# Substitutions in an antibody Fv against an archaeal DUF5050 domain-containing protein

Target sequence: MGEKLEELDIEKESGWLYYAKNVDGTLSVFRSKMNRGGGKMDNPEREEIKSTDLKPDYSKYIYYVDGDGDIARAERKNA

Starting Fv: VH: QVQLQESGPGLVKPSQTLSLTCSFSGFSLPASRMSFGWIRQPSGKGLEWLAYILSKGRTYYNPSLKSRLTISKDTSKNQVSLKITSVTAADTAVYFCARVMNGRLAYWGQGTLVTVSS VL: DIQMTQSTSSLSASVGDRVTITCRASQRIPKHLAWYQQKPGKAVKLLIYYASSLQSGVPSRFSGSGSGTDYTLTISSLQQEDFATYFCQQYNYGSYTFGQGTKLEIK

The predicted pose of the binder on its target:
């Protein structure tokens, strides 16, 4: 399991992929519509849901939205 | 099938505490996974948000009213409540509750009128 | 606090017209903007969120656009049931503010 960084309480809706993305040096949560059948769509329209002040360190971690709708991280394997 | 219904006292005297309850049903998520808010509208005027409560209980208040407001959620009763202390005639309005989904007010109740009068 | 301004308080139009309602934020909002329809005796209805995303069950004649500080709601061909008051709203965490409303009336 990863480490929870901040409680955002994002409500995940069915049919959307939720992910963390760097925007100008800090993390934001985005969502994109999934394809019929659950895969990513080509060039999907993205929605920024919530910005944070969290500064990522991608040399050490990956960042994601967990099952609680909060932003979390896990250690990267050897980069 | 989604329903939100406000319940309030109708008439409140100045300086008293206004208590409102919103009962909700028909949602596919449990109350512990849902966020709600309160909005008011004085007669013939615009909408003013009052407070919202996130699914895990974190609360946000309109800064101009914050000292007088308390929002709470009772997940076992499927209810959200709002209290406004020390009411005046300026608090006369229609009060709405709404389902908050990532900041947007996705579903609204019909509203309940509260009049503050001596 | 972010103030939302709808400079037009009322607007007259006929069935079939293309109508545009504008909303301006006092500072940049990153498309965290919604549009609502209010009719007497009915629950307020969410139309558009995230500036341009259509809420489920809302007719496709409604559309939203804009970014930064300037946002618009467009009704491409006005219908009888569209005469109502329309509010914009910004929705950053910790603060919500509404525009003053634009009443759309029959010409």
């Amino acid at each position: 399991m990863g480490e929870k960084l901040e409680e955002l309480d994002i409500e995940k809706e069915s049919g959307w992929l939720y992910y963390a993305k760097n925007v100008d040096g800090t993390l934001s949560v985005f969502r994109s519509k999934m394809n019929r059948g659950g895969g990513k769509m080509d060039n999907p329209e993205r929605e920024e849901i919530k910005s944070t002040d969290l500064k990522p360190d991608y040399s050490k971690y990956i960042y994601y939205v967990d099952g609680d709708g909060d932003i979390a991280r896990a250690e990267r394997k050897n980069a | 099938q989604v329903q939100l219904q406000e319940s309030g006292p109708g008439l409140v005297k100045p300086s008293q505490t206004l208590s409102l309850t919103c009962s909700f049903s028909g949602f596919s998520l449990p109350a512990s996974r849902m966020s709600f808010g309160w909005i008011r509208q004085p007669s013939g005027k615009g909408l003013e948000w009052l407070a919202y409560i996130l699914s895990k209980g974190r609360t946000y208040y309109n800064p101009s009213l914050k000292s007088r407001l308390t929002i709470s959620k009772d997940t076992s009763k499927n209810q959200v409540s709002l209290k406004i202390t020390s009411v005046t005639a300026a608090d006369t309005a229609v009060y709405f509750c709404a389902r908050v989904m990532n900041g947007r007010l996705a579903y609204w109740g019909q509203g309940t009128l509260v009049t503050v009068s001596s | 606090d972010i103030q939302m301004t709808q400079s037009t308080s009322s607007l007259s139009a006929s069935v079939g017209d293309r109508v545009t309602i504008t909303c301006r934020a006092s500072q940049r909002i990153p498309k965290h903007l919604a549009w609502y329809q209010q009719k007497p005796g009915k629950a307020v209805k969410l139309l558009i969120y995230y500036a341009s995303s259509l809420q489920s069950g809302v007719p496709s004649r409604f559309s939203g656009s804009g970014s930064g500080t300037d946002y618009t709601l467009t009704i491409s061909s006005l219908q009888q049931e569209d005469f109502a008051t329309y509010f914009c709203q910004q929705y950053n965490y910790g603060s919500y503010t509404f525009g003053q409303g634009t009443k759309l009336e029959i010409k």

The site is acidic. A target loop presents Glu7, Asp9 and Glu11, with Glu13 and Asp68 nearby, and a strand runs through Glu47, Glu48, Ile49 and Lys50. The binder's heavy chain (HC) mainly faces the loop, and its light chain (LC) the strand.

Binder residues are marked HC or LC, and unmarked residues are the target's. Numbering is sequential along each chain. All structures and binding outcomes here are computed, not measured.

## Trial 1: HC R33F + LC Y93F

HC Arg33 grazes Glu11, and LC Tyr93 rests against Lys50. Carrying these substitutions, the modelled complex appears less stable than the running best, here the starting design. No reliable pose emerges, though losing a positive charge near the acidic loop may contribute.

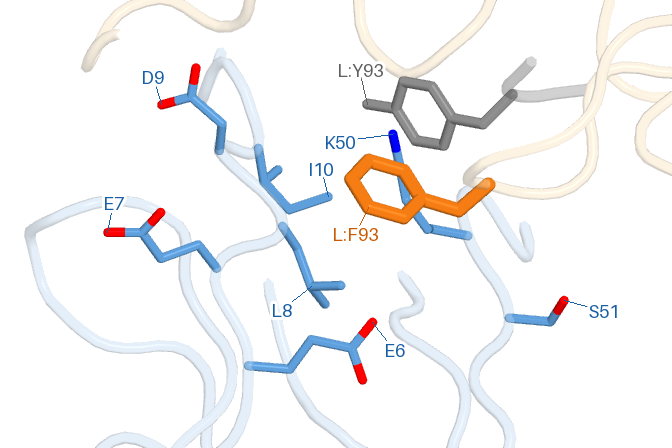
LC Y93F near Asp9 and Lys50, with the old side chain gray, the new one orange and target residues blue. These views use one predicted model apiece and draw its polar contacts as dashes; only those that persist from model to model count as bonds in the text.

## Trial 2: HC M101R + LC H32W

HC Met101 lies against Glu13, and LC His32 hydrogen-bonds to the Glu48 backbone. The predicted effect on binding is neutral, so the start stays. HC Arg101 meets Glu11, while LC Trp32 keeps the bond and covers Glu48 through Ser51. The added contact brings no evident gain.

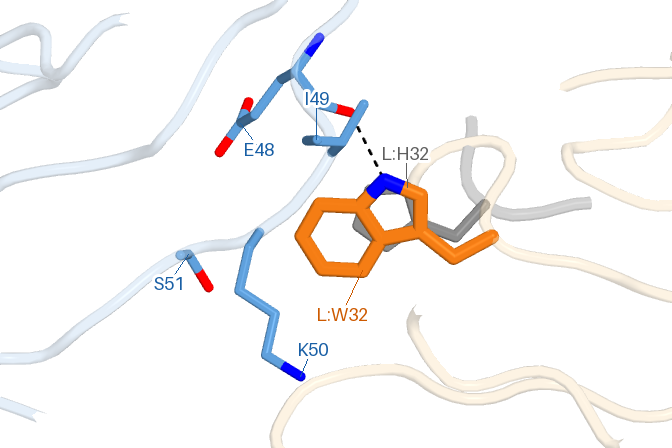
LC H32W with Glu48, Ile49, Lys50 and Ser51.

## Trial 3: HC L54Y + LC Y50N

HC Leu54 contacts Asp9. LC Tyr50 lies over Glu47 and Glu48, bonding to the latter's backbone. With both changed, the Fv is expected to bind about equally well, and neither substitution is kept. HC Tyr54 spans Glu7 to Asp9, but LC Asn50 only brushes Glu47, so gain and loss may cancel.

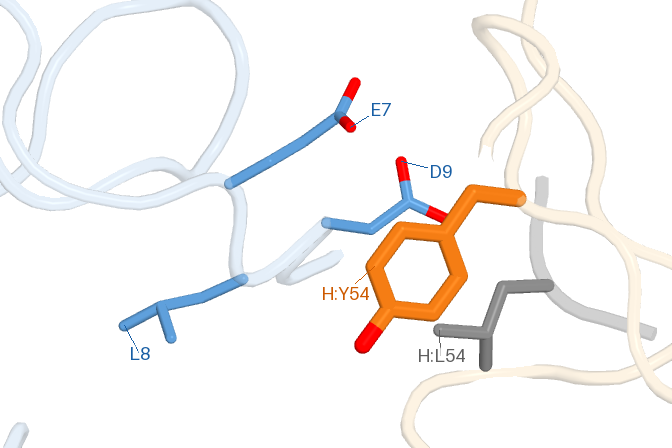
HC L54Y with Glu7, Leu8 and Asp9.

## Trial 4: LC Y49L + LC S52G

Framework residue LC Tyr49 skims Arg31 and Glu47, and LC Ser52 has no lasting target contact. These substitutions undermine the predicted interaction. The pose is uncertain, but the original residues may support the shape of CDR-L2.

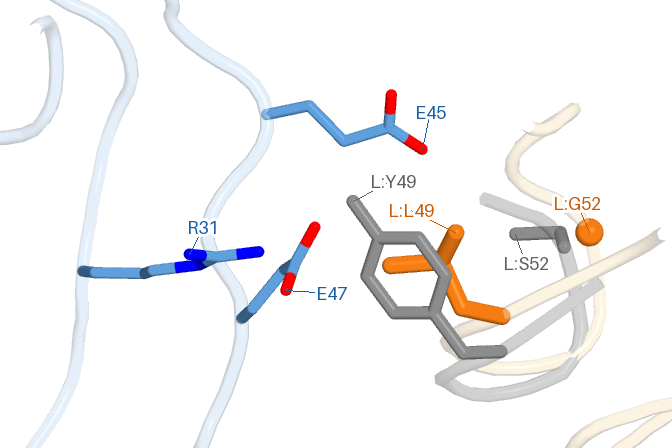
LC Y49L + LC S52G laid onto the earlier pose, near Arg31, Glu45 and Glu47.

## Trial 5: HC K56N + HC N102W

HC Lys56 contacts Asp9 and Asp68. HC Asn102 bonds to the Glu11 backbone and touches Ile49. With this pair, the modelled complex appears less stable than the running best. No dependable pose shows why; lost charge and tryptophan's bulk are both candidates.

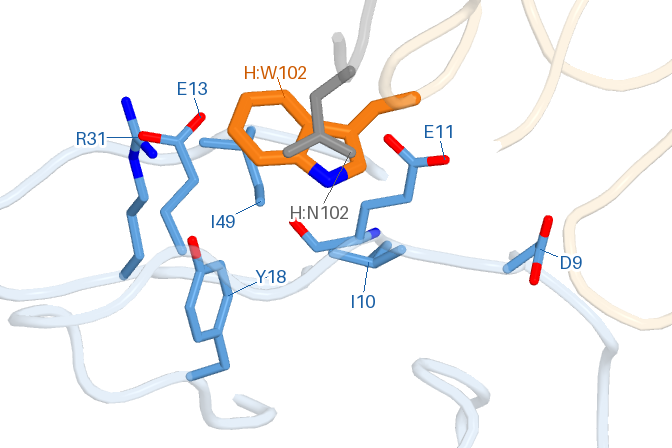
HC N102W with Ile10, Glu11 and Ile49.

## Trial 6: HC R104A + LC H32F

HC Arg104 forms a salt bridge with Glu13 but sits near the like-charged Arg31. LC His32 bonds to the Glu48 backbone. The computed call on binding is unfavorable. The new contacts are uncertain, although neither replacement side chain can hydrogen-bond, which may matter.

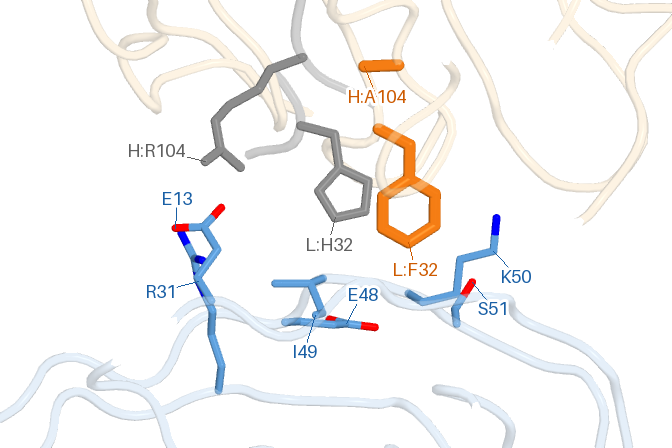
HC R104A + LC H32F with Glu13, Arg31 and Glu48.

## Trial 7: HC R99H + LC S53D

HC Arg99 pairs with Glu11, and LC Ser53 hydrogen-bonds to Glu47. If both are replaced, the Fv is predicted to bind worse, leaving the start as the running best. No trustworthy pose results. Mostly neutral histidine probably gives up the salt bridge, and aspartate may repel Glu47.

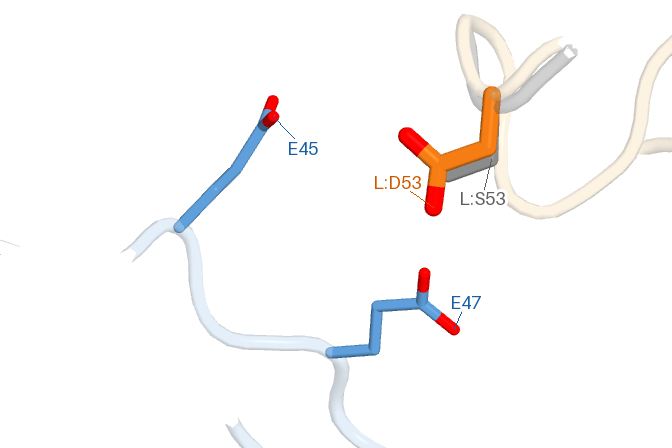
LC S53D laid onto the earlier pose, near Glu45 and Glu47.

## Trial 8: HC M101P + LC P30R

HC Met101, in CDR-H3, contacts Glu13, while LC Pro30, in CDR-L1, scarcely reaches Glu48. With these substitutions, the predicted interaction is greatly reinforced, and this becomes the running best.

LC Arg30 forms a salt bridge with Glu48. HC Pro101 only grazes Glu11, but HC Ser35 gains hydrogen bonds to that glutamate. The charge pair and a stiffer CDR-H3 may both help.

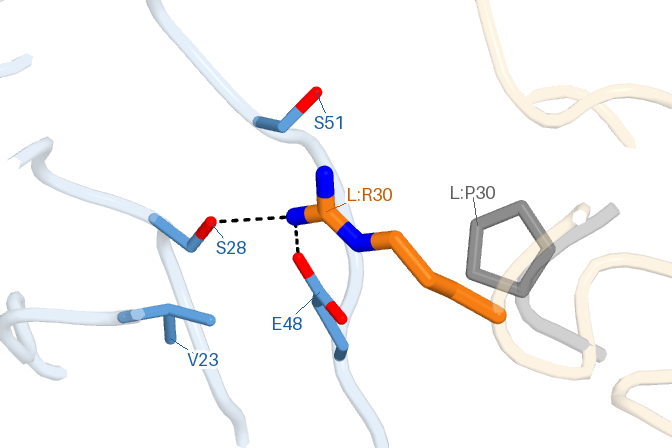
LC P30R with Val23, Ser28, Glu48 and Ser51.

## Trial 9: HC S55G + LC R30N

HC Ser55 bonds to Asp9 through both backbone and hydroxyl, and LC Arg30 pairs with Glu48. Carrying this pair, the modelled complex appears about as stable as the running best, which stays. HC Gly55 retains the backbone bond and LC Asn30 hydrogen-bonds to Glu48, perhaps preserving enough of each contact.

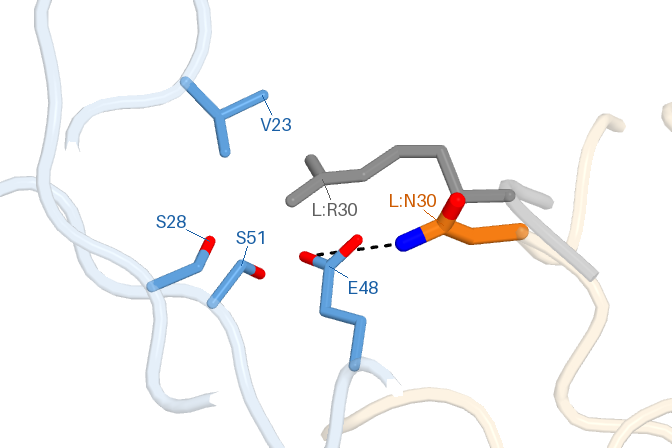
LC R30N with Val23, Ser28, Glu48 and Ser51.

## Trial 10: HC L29R + HC S35K

In CDR-H1, HC Leu29 makes no persistent target contact, and HC Ser35 bonds to Glu11. The predicted effect on binding is favorable, and both substitutions carry forward.

HC Arg29 forms a salt bridge with Glu11 and bonds to the Lys12 backbone. HC Lys35 lies against Asp9 and Glu11, hydrogen-bonding with both, although HC Lys56 loses Asp9. The added positive charge likely suits this acidic loop.

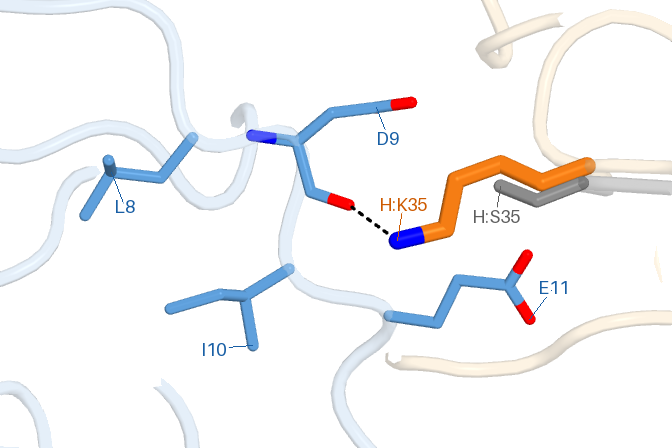
HC S35K with Leu8, Asp9, Ile10 and Glu11.

## Trial 11: HC L54R + HC N102F

HC Leu54 rests on Asp9. HC Asn102 sits among Ile10, Glu11 and Ile49, bonding to the Glu11 backbone. With both replaced, the Fv is expected to bind far worse.

HC Arg54 pairs with Glu7, Asp9 and Asp70, but the pose shifts. HC Phe102 lacks the Glu11 bond, and LC Arg30 and LC His32 lose their bonds to Glu48. These losses seem to outweigh the new salt bridges.

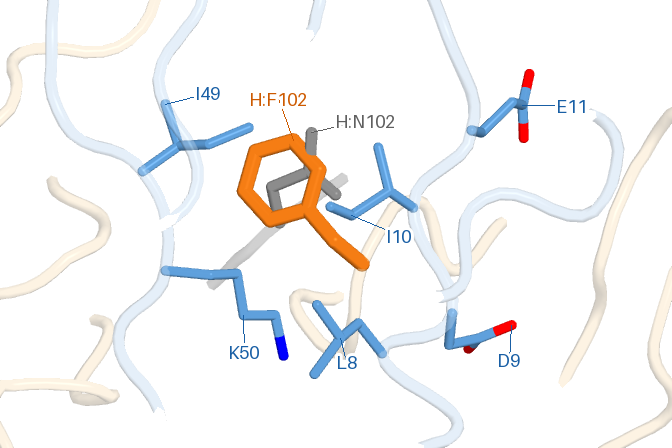
HC N102F with Asp9, Ile10, Glu11 and Ile49.

## Trial 12: HC L54R + HC N102D

Again HC Leu54 starts on Asp9, and HC Asn102 on the Glu11 backbone. Due to this pair, the predicted interaction is severely undermined.

HC Arg54 reaches the same acids, the pose shifts, and HC Asp102 lacks the Glu11 bond. HC Ser55 releases Asp9, and LC Arg30 its pairing with Glu48. Since both arginine variants also replace HC Asn102, either position could be responsible.

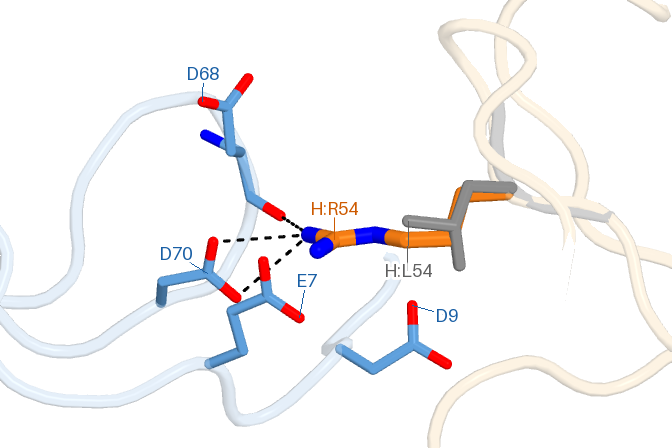
HC L54R with Glu7, Asp9, Asp68 and Asp70, the old binder laid onto the new pose.

## Trial 13: HC M34W + HC L54H

HC Met34 brushes Glu11, and HC Leu54 contacts Asp9. With these substitutions, the modelled complex appears far less stable than the running best. HC Trp34 finds no regular target partner, HC His54 hardly reaches Asp9, and HC Arg29 loses Glu11. Tryptophan's bulk may displace CDR-H1, though its effect is not isolated.

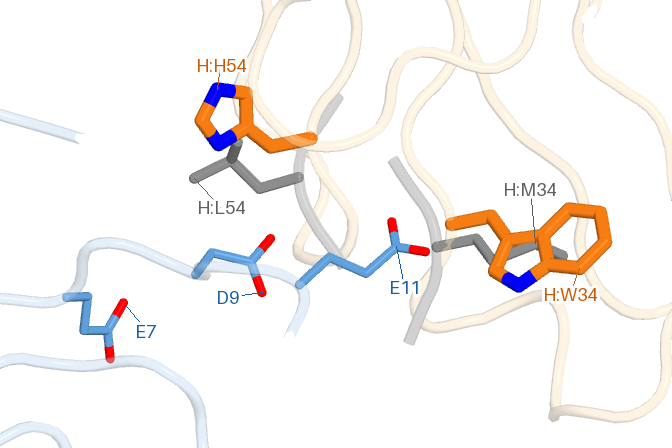
HC M34W + HC L54H with Glu7, Asp9 and Glu11.

## Trial 14: HC G103Y + HC R104Y

In CDR-H3, HC Gly103 has no stable target contact, and HC Arg104 pairs with Glu13 close to Arg31. The computed call on binding is favorable, making this the running best.

HC Tyr103 bonds to the Leu8 backbone and leans on Lys50, while HC Tyr104 just reaches Glu47. HC Lys35 now forms salt bridges with Asp9 and Glu11. Spanning loop and strand may help, as may relieving repulsion from Arg31.

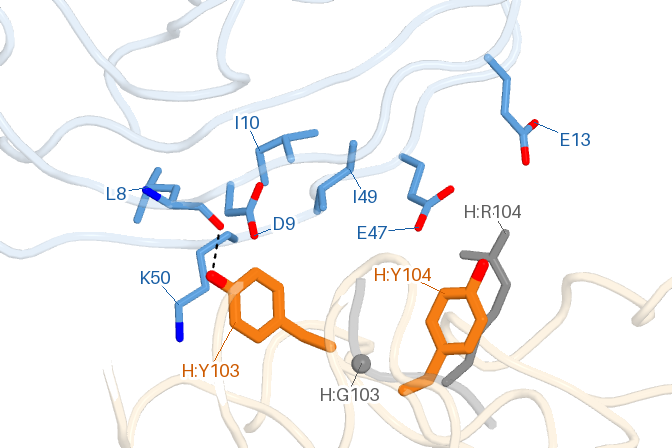
HC G103Y + HC R104Y with Leu8, Glu13, Glu47 and Lys50.

## Trial 15: HC K56H + HC P101H

HC Lys56 now pairs with Asp68, and HC Pro101 lightly touches Asp9 and Glu11. If both become histidine, the Fv is predicted to bind far worse. HC His101 hydrogen-bonds to Glu11 and Glu13, but HC His56 only skims Glu7 and Asp68, and HC Lys35 loses its salt bridges. The new bonds apparently cannot replace those charge pairs.

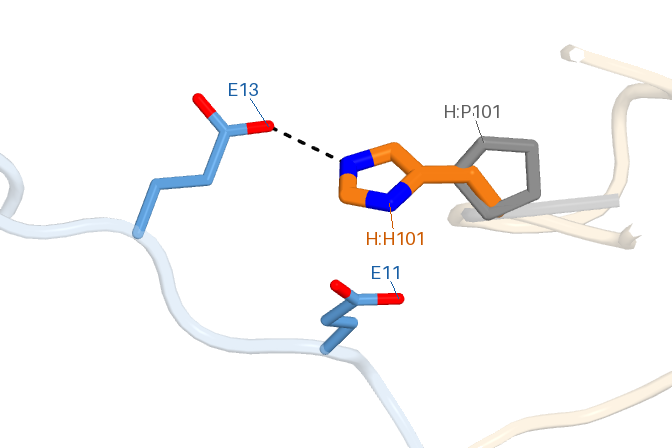
HC P101H with Glu11 and Glu13.

## Trial 16: HC R58Q + LC R30N

HC Arg58 lies against Glu7. LC Arg30 now touches Val23, bonds to Ser28 and pairs with Glu48. These substitutions strongly undermine the predicted interaction.

HC Gln58 loses Glu7, and LC Asn30 keeps only a hydrogen bond to Glu48. LC R30N was tolerated in trial 9, which points toward HC R58Q, but LC Arg30 has more contacts to lose here.

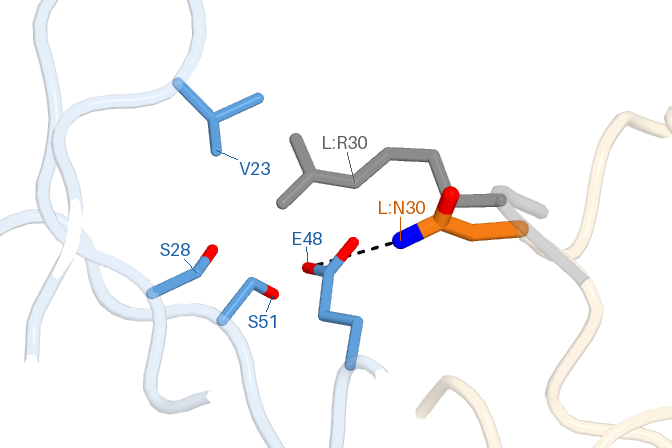
LC R30N beside Val23, Ser28 and Glu48.

## The overall best design

The trial 14 design is predicted to bind far better than the start. It carries HC L29R + HC S35K + HC M101P + HC G103Y + HC R104Y + LC P30R.

Final Fv: VH: QVQLQESGPGLVKPSQTLSLTCSFSGFSRPASRMKFGWIRQPSGKGLEWLAYILSKGRTYYNPSLKSRLTISKDTSKNQVSLKITSVTAADTAVYFCARVPNYYLAYWGQGTLVTVSS VL: DIQMTQSTSSLSASVGDRVTITCRASQRIRKHLAWYQQKPGKAVKLLIYYASSLQSGVPSRFSGSGSGTDYTLTISSLQQEDFATYFCQQYNYGSYTFGQGTKLEIK

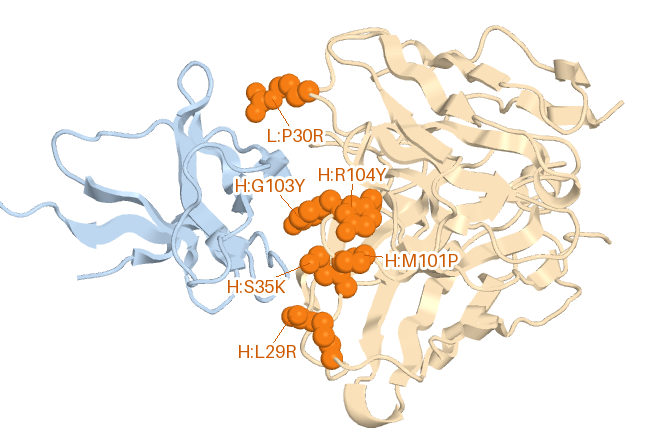
The whole final complex, with the target pale blue, the binder pale orange and side chains that differ from the start as orange spheres.

## What this target wants

The predictions favor long, positive side chains facing the acids: HC Arg29, HC Lys35 and HC Arg99 around Asp9 and Glu11, HC Lys56 at Asp68, HC Arg58 at Glu7, and LC Arg30 at Glu48. They also favor polar side chains that hydrogen-bond to the target's backbone, namely HC Asn102, HC Tyr103, LC His32 and LC Tyr50. Proline suits HC position 101, and leucine or perhaps tyrosine suits HC position 54.

Because substitutions came in pairs, these individual preferences are inferences. The predictions argue against replacing HC Asn102, trading salt-bridging residues for histidine, adding bulk at HC position 34, or putting an acid beside Glu47. Even on this acidic surface, extra positive charge appears useful only when the existing hold on both loop and strand survives.